The target was a helix-turn-helix transcriptional regulator from Cyanobacteriota. Its binding site spanned several helices and the loops between them, mixing nonpolar patches with polar and charged side chains, and the binder was an antibody Fv. All structures and outcomes below were computed rather than measured, so experiments might disagree.

Target sequence: MSLTMPKANPPAADISELVRELRASCGLTQEQFAAKLGVTLVTVNRWENDRAKPMPLALRQLNALALEMSQFGSEADREIAHRLLTQYFPKNL

Starting binder: VH: EVQLVESGGGLVQPDGSLRLSCAVSGYKFNAIGFVNWIRQTPGKGLEWVASVNLGRDKDYNPSVKGRITISRDGSKNTFYLQMNSLRAEDTAVYYCAKLDDDENGDEYLVWGQGTLVTVSS VL: DIQLTQSPSSLSASVGDRVTITCRASKSINWLGMDALNWYQQKPGRAPKLLIYAADELESGVPSRFSGSGSGTHFTLTISSLQPEDFATYYCQQELYPYLTFGQGTKVEIK

Binder residues are labelled heavy or light and numbered sequentially along each chain. In the starting model, heavy CDR-H3 lay against target Thr40, Thr43, Arg46 and Trp47, light CDR-L1 reached target Leu59 and Tyr88, and both chains met the target segment from Met55 to Gln61. This binder was the first baseline, meaning the best design so far, on which new mutations were made.

## Design 1: Heavy 29

With heavy Phe29→Ile introduced, predicted affinity held steady, and the baseline was kept. The phenylalanine had rested against target Ala35, Gly38, Val39 and Thr40. Isoleucine could not be placed reliably, but the result suggested that an aromatic ring was dispensable here.

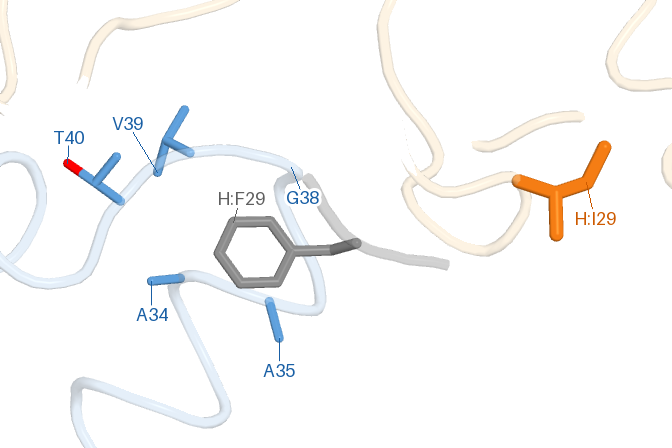
Heavy Phe29→Ile is overlaid on the earlier pose, with the old side chain gray, the new one orange, and target Ala35, Gly38, Val39 and Thr40 blue. These views use one predicted model apiece and draw its polar contacts as dashes; some don't hold up in repeat predictions, and the text doesn't count them.

## Design 2: Heavy 29 and 108

The binder carrying heavy Phe29→Asp and heavy Tyr108→Pro underperformed the baseline in predicted binding. Neither new residue had a dependable position. Aspartate may have been costly to shield from water beside target Val39, or proline, replacing a tyrosine that grazed target Met55, may have distorted CDR-H3.

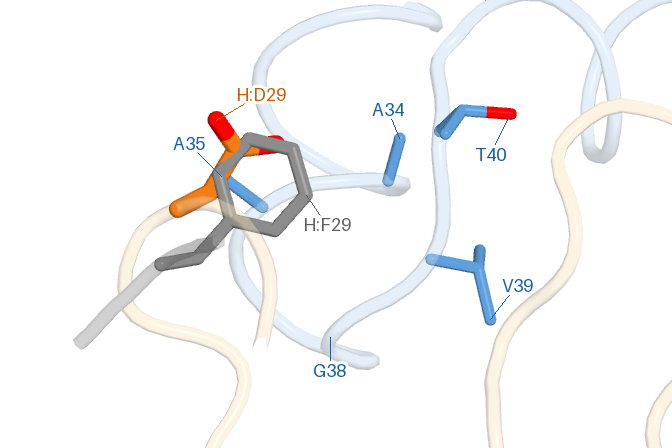
Heavy Phe29→Asp is overlaid on the earlier pose beside target Ala35, Val39 and Thr40.

## Design 3: Heavy 34 and 51

Where heavy Phe34→Leu and heavy Ser51→Asn were made, modelled affinity slipped. The phenylalanine had lain against target Arg60 and Gln61, its backbone hydrogen-bonded to the latter, while the serine just reached Arg60. The new geometry was uncertain, and the loss could not be assigned to either mutation.

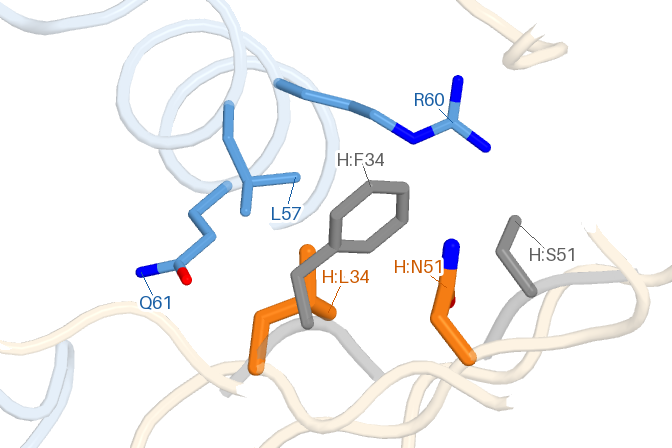
Heavy Phe34→Leu and Ser51→Asn appear with target Leu57, Arg60 and Gln61.

## Design 4: Heavy 59 and 99

With heavy Asp59→Tyr and heavy Leu99→Lys introduced, predicted affinity fell. The leucine had nestled against target Met55, Leu57 and Ala58, and the aspartate had brushed target Arg60. Although the replacements were not reliably located, putting a charge on a nonpolar patch and removing an acid near arginine were both plausible costs.

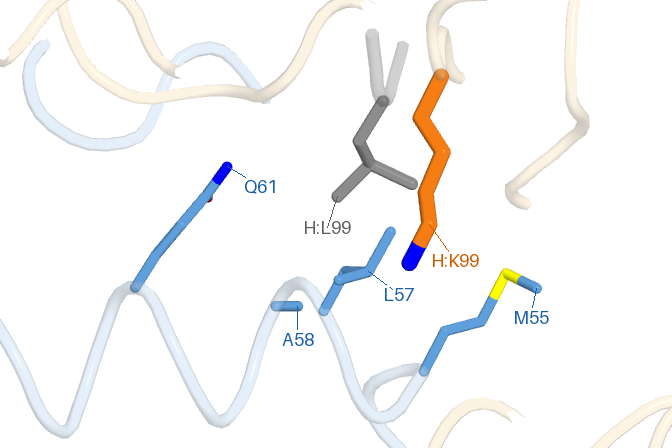
Heavy Leu99→Lys appears with target Met55, Leu57 and Ala58.

## Design 5: Heavy 34 and light 95

The binder carrying heavy Phe34→Ile and light Glu95→Asp matched the baseline in predicted binding and was not adopted. Isoleucine still touched target Arg60 and Gln61 and added Leu57, but lacked the backbone hydrogen bond. The shorter acid kept target Pro56 while losing its contact and hydrogen bond with Leu57. These changes may have been minor or offset one another.

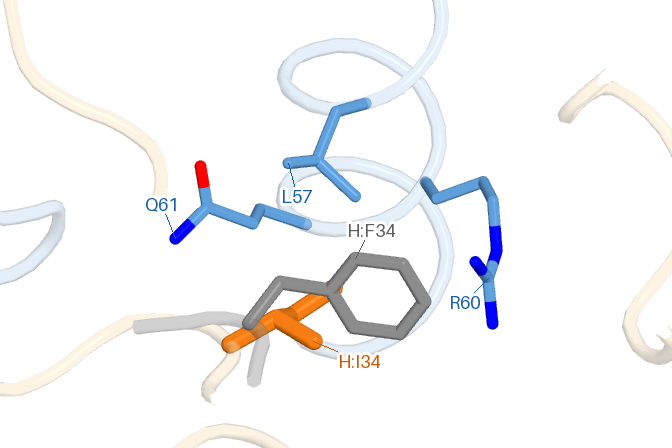
Heavy Phe34→Ile is shown with target Leu57, Arg60 and Gln61.

## Design 6: Light 32 and 53

Where light Leu32→Glu and light Tyr53→Gly were made, computed affinity declined. The leucine had leaned on target Tyr88, and the framework tyrosine on target Met55. The new arrangement was unclear, but glutamate is charged and glycine has no side chain, so either could have sacrificed nonpolar contact.

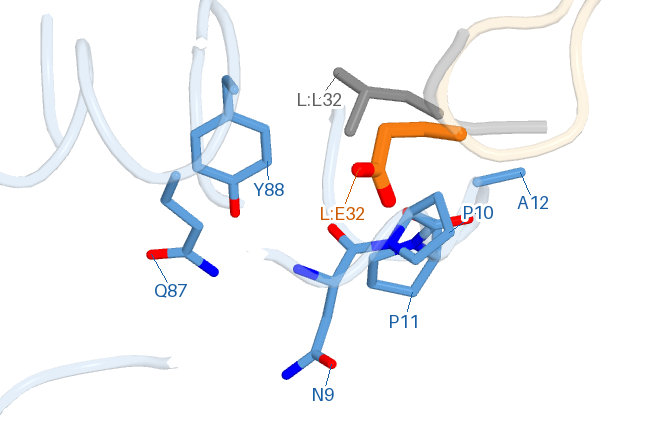
Light Leu32→Glu is overlaid on the earlier pose near target Pro10, Gln87 and Tyr88.

## Design 7: Heavy 29 and 107

With heavy Phe29→Gln and heavy Glu107→Phe introduced, predicted affinity was about the same, and the baseline stayed. The glutamate had hydrogen-bonded to target Trp47 and the Met55 backbone while touching Pro54. A ring might have traded those bonds for nonpolar contact, but neither replacement was placed well enough to tell.

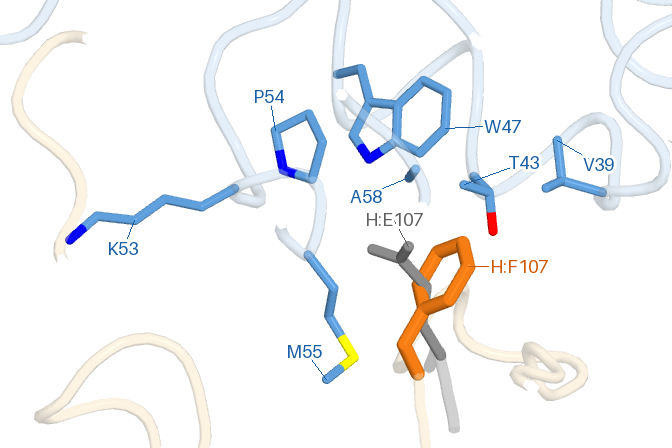
Heavy Glu107→Phe appears with target Trp47, Pro54 and Met55.

## Design 8: Heavy 29

The binder carrying heavy Phe29→Tyr roughly equalled the baseline in modelled binding and was set aside. Tyrosine's fit against the target loop from Gly38 to Thr40 was uncertain. Together with isoleucine and glutamine, it pointed to a fairly permissive position.

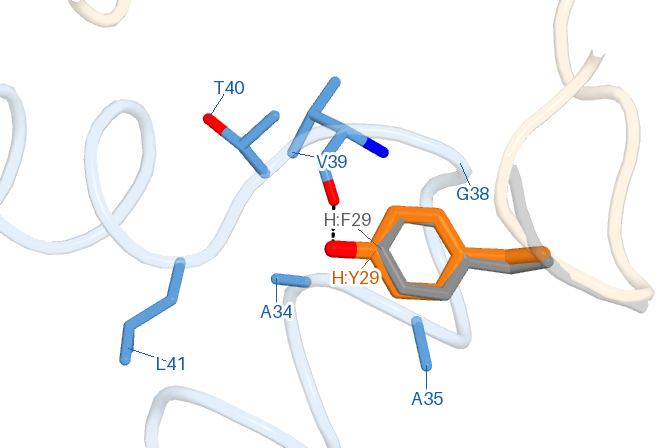
Heavy Phe29→Tyr is shown with target Ala35, Gly38, Val39 and Thr40.

## Design 9: Heavy 51 and 57

Where heavy Ser51→Asn and heavy Asp57→Arg were made, predicted affinity was preserved, leaving the baseline unchanged. The original residues had only skimmed target Arg60 and Ala64, respectively, and their replacements had no clear placement. Tolerance of asparagine here hinted that heavy Leu34 had been the liability in design 3, though neither was tested alone.

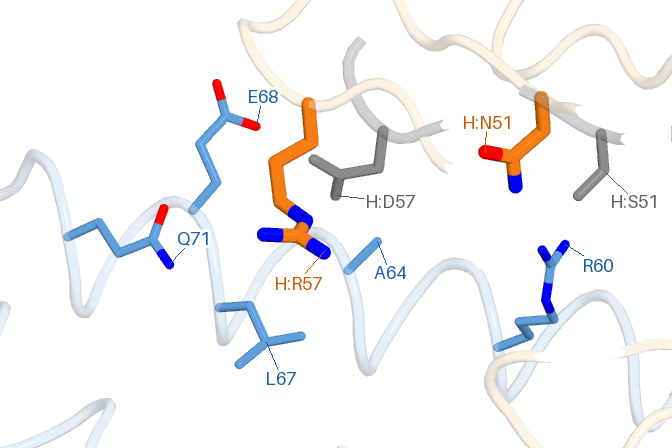
Heavy Asp57→Arg and Ser51→Asn appear with target Arg60, Ala64 and Glu68.

## Design 10: Heavy 59 and light 32

With heavy Asp59→Phe and light Leu32→Glu introduced, expected affinity fell. The old contacts had been with target Arg60 and Tyr88, respectively, and the new ones were unresolved. An aromatic at heavy 59 and glutamate at light 32 had each appeared in an earlier losing pair, so both remained suspect.

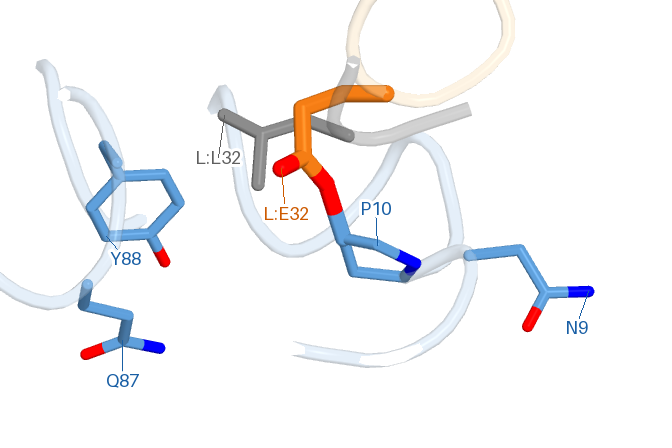
Light Leu32→Glu is shown with target Pro10, Gln87 and Tyr88.

## Design 11: Heavy 101 and light 97

The binder carrying heavy Asp101→Ser and light Tyr97→Phe outperformed the baseline in predicted binding, and both mutations were carried forward. Serine kept the aspartate's contact with target Val39 and its hydrogen bonds to Thr40 and Thr43, while the heavy Asp102 backbone gained a bond to target Thr40. Phenylalanine settled against target Arg60, which tyrosine had scarcely reached, and its backbone bonded to target Lys91.

A neutral hydroxyl may have satisfied the threonines without the cost of burying a charge, and the ring may have fitted more closely. Their contributions were not separated.

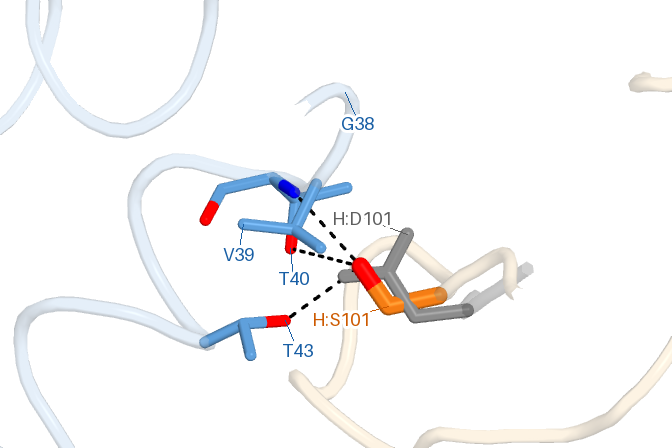
Heavy Asp101→Ser appears with target Val39, Thr40 and Thr43.

## Design 12: Heavy 53 and 108

Where heavy Asn53→Arg and heavy Tyr108→Asp were made, predicted affinity dropped sharply. The old residues had made only glancing contact with target Ala64 and Met55, respectively, too little to explain the loss. New charges beside these nonpolar residues may have been unfavorable, although their positions were uncertain.

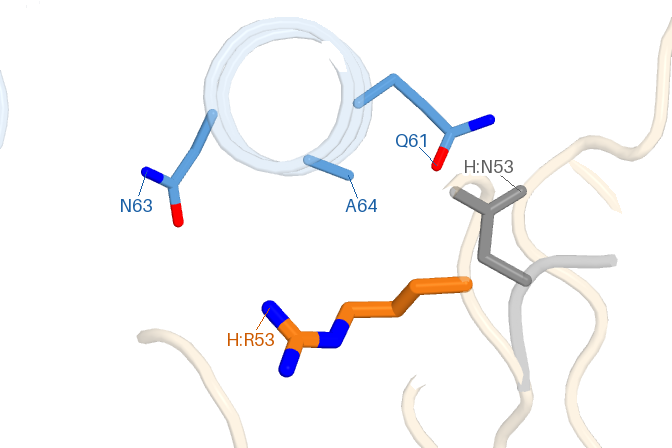
Heavy Asn53→Arg is shown with target Gln61, Asn63 and Ala64.

## Design 13: Heavy 105 and 107

With heavy Gly105→Tyr and heavy Glu107→Leu introduced, computed affinity fell steeply. The glycine backbone had bonded to target Thr43, and the glutamate to target Trp47 and Met55. No reliable new geometry emerged. Tyrosine may have crowded the loop or changed its turn. Leucine could not make the glutamate's bonds, but neither could the phenylalanine tolerated in design 7, so their loss seemed an incomplete explanation.

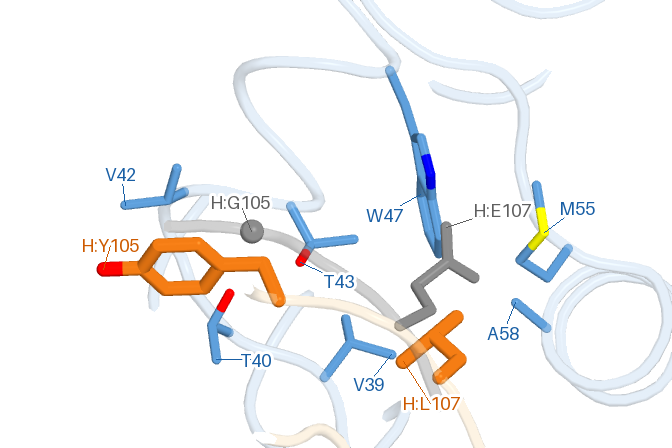
Heavy Glu107→Leu and Gly105→Tyr appear with target Thr43, Trp47 and Met55.

## Design 14: Heavy 32 and 106

The binder carrying heavy Ile32→Arg and heavy Asp106→Ser trailed the baseline in predicted binding. Serine could not replace the aspartate's salt bridge to target Arg46, and arginine added positive charge where isoleucine had brushed target Lys36. Either electrostatic change could have hurt, though neither residue was placed with confidence.

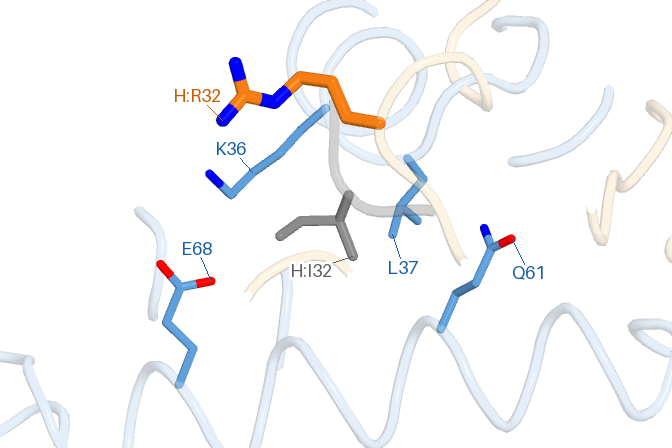
Heavy Ile32→Arg is overlaid on the earlier pose with target Lys36, Leu37, Gln61 and Glu68.

## Design 15: Heavy 32

Where heavy Ile32→Gly was made, predicted affinity climbed, and this design became the baseline. In place of isoleucine's marginal contact with target Lys36, glycine formed a backbone-to-backbone hydrogen bond with target Ala35, and heavy Gly33 did likewise with target Lys36. Removing the branched side chain probably freed CDR-H1 to approach the helix end. The gain came even though light Leu50 lost target Met55 and heavy Asp57 came near the like-charged target Glu68.

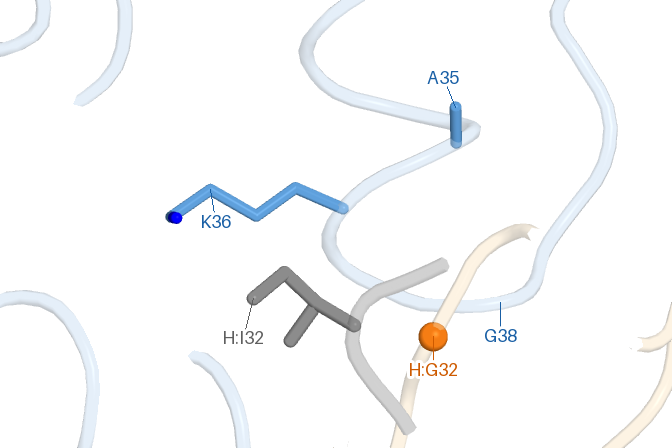
Heavy Ile32→Gly is shown with target Ala35, Lys36 and Gly38, the old binder overlaid on the new pose.

## Design 16: Heavy 53 and light 95

With heavy Asn53→Phe and light Glu95→Asp introduced, predicted affinity rose greatly, and both mutations entered the baseline. The asparagine had lacked any stable contact, whereas phenylalanine lay among target Leu37, Gln61, Ala64 and Leu65. Aspartate kept the contact with target Pro56 and the bond to the Leu57 backbone, though it no longer packed against that leucine. Light Leu50 also regained target Met55.

Covering a largely nonpolar patch with a ring was a plausible source of the gain, but neither mutation was tested alone.

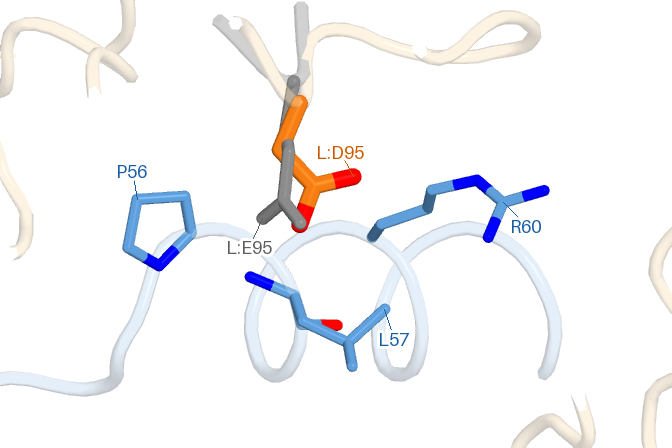
Light Glu95→Asp appears with target Pro56, Leu57 and Arg60.

## Design 17: Light 36 and 38

The binder carrying light Ala36→Phe and light Asn38→Val fell far short of the baseline in modelled binding. Phenylalanine kept alanine's contact with target Pro56 and added Leu59, while valine lost asparagine's faint touch on Pro56. Light Leu32 gained target Pro10, but light Met34 and Asp95 both lost target Pro56, and the aspartate's bond to target Leu57 disappeared. The larger ring may have displaced its neighbors, although valine could also have contributed.

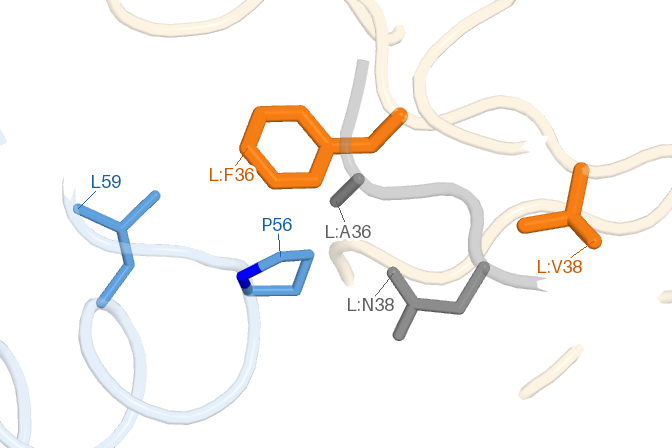
Light Ala36→Phe and Asn38→Val appear with target Pro56 and Leu59.

## Design 18: Heavy 34 and 104

Where heavy Phe34→Ile and heavy Asn104→Asp were made, predicted affinity was preserved, and the baseline stood. Isoleucine retained target Arg60 and Gln61 but lost Ala64, and heavy Phe53 lost target Gln61. The mutated positions kept their hydrogen bonds to target Gln61 and Arg46, respectively. These came from the binder's backbone, which may explain the tolerance.

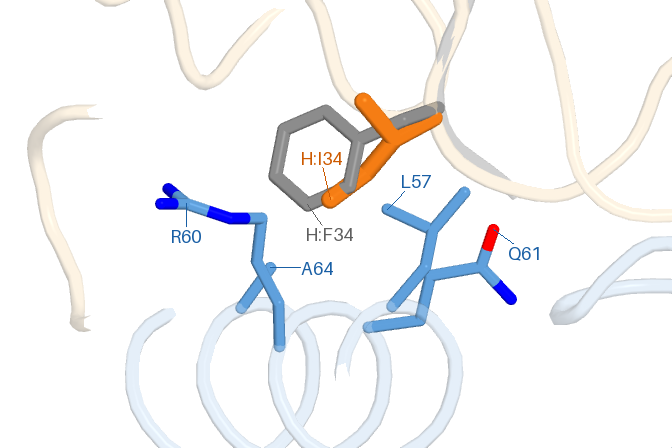
Heavy Phe34→Ile is shown with target Arg60, Gln61 and Ala64.

## The resulting binder

Design 16 was the best overall, combining heavy Ile32→Gly, Asn53→Phe and Asp101→Ser with light Glu95→Asp and Tyr97→Phe. It was predicted to bind far better than the start, with moderate confidence in the modelled interface.

Final binder: VH: EVQLVESGGGLVQPDGSLRLSCAVSGYKFNAGGFVNWIRQTPGKGLEWVASVFLGRDKDYNPSVKGRITISRDGSKNTFYLQMNSLRAEDTAVYYCAKLDSDENGDEYLVWGQGTLVTVSS VL: DIQLTQSPSSLSASVGDRVTITCRASKSINWLGMDALNWYQQKPGRAPKLLIYAADELESGVPSRFSGSGSGTHFTLTISSLQPEDFATYYCQQDLFPYLTFGQGTKVEIK

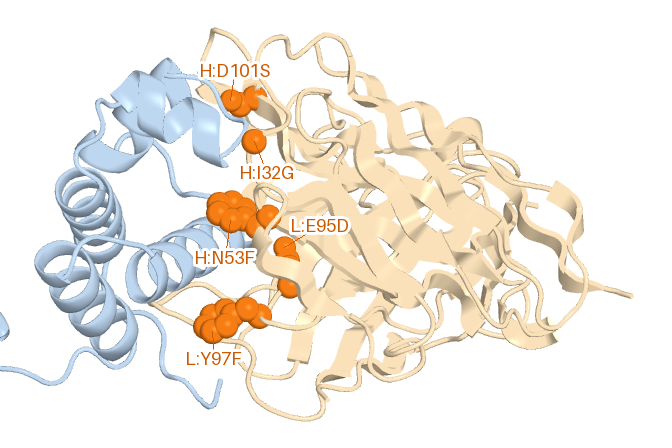
The whole final complex shows the target in pale blue and the binder in pale orange, with side chains changed from the start as orange spheres.

The predictions favored nonpolar cover for the target's nonpolar surfaces: heavy Phe53 against target Leu37, Ala64 and Leu65, heavy Leu99 against target Leu57 and Ala58, light Tyr53 on target Met55, and light Trp31 and Leu32 around target Tyr88. Target Arg60 was flanked by heavy Phe34 and light Phe97 and formed a salt bridge with heavy Asp59. Heavy 34 also accepted isoleucine, and heavy 29 accepted several uncharged residues.

At polar sites, the predictions favored small residues and well-placed acids. Glycine at heavy 32 and 105 offered backbone hydrogen bonds, and serine at heavy 101 met target Thr40 and Thr43. Heavy Asp106 paired with target Arg46, while heavy Glu107 and light Asp95 bonded to the target backbone at Met55 and Leu57, respectively.

The changes to avoid were less certain, because every predicted loss involved paired mutations. The disfavored designs added charge near nonpolar contacts (heavy 29, 53, 99 and 108, and light 32), removed acids near target Arg46 or Arg60, stripped the side chain from light 53, or put bulky rings at heavy 105 or light 36.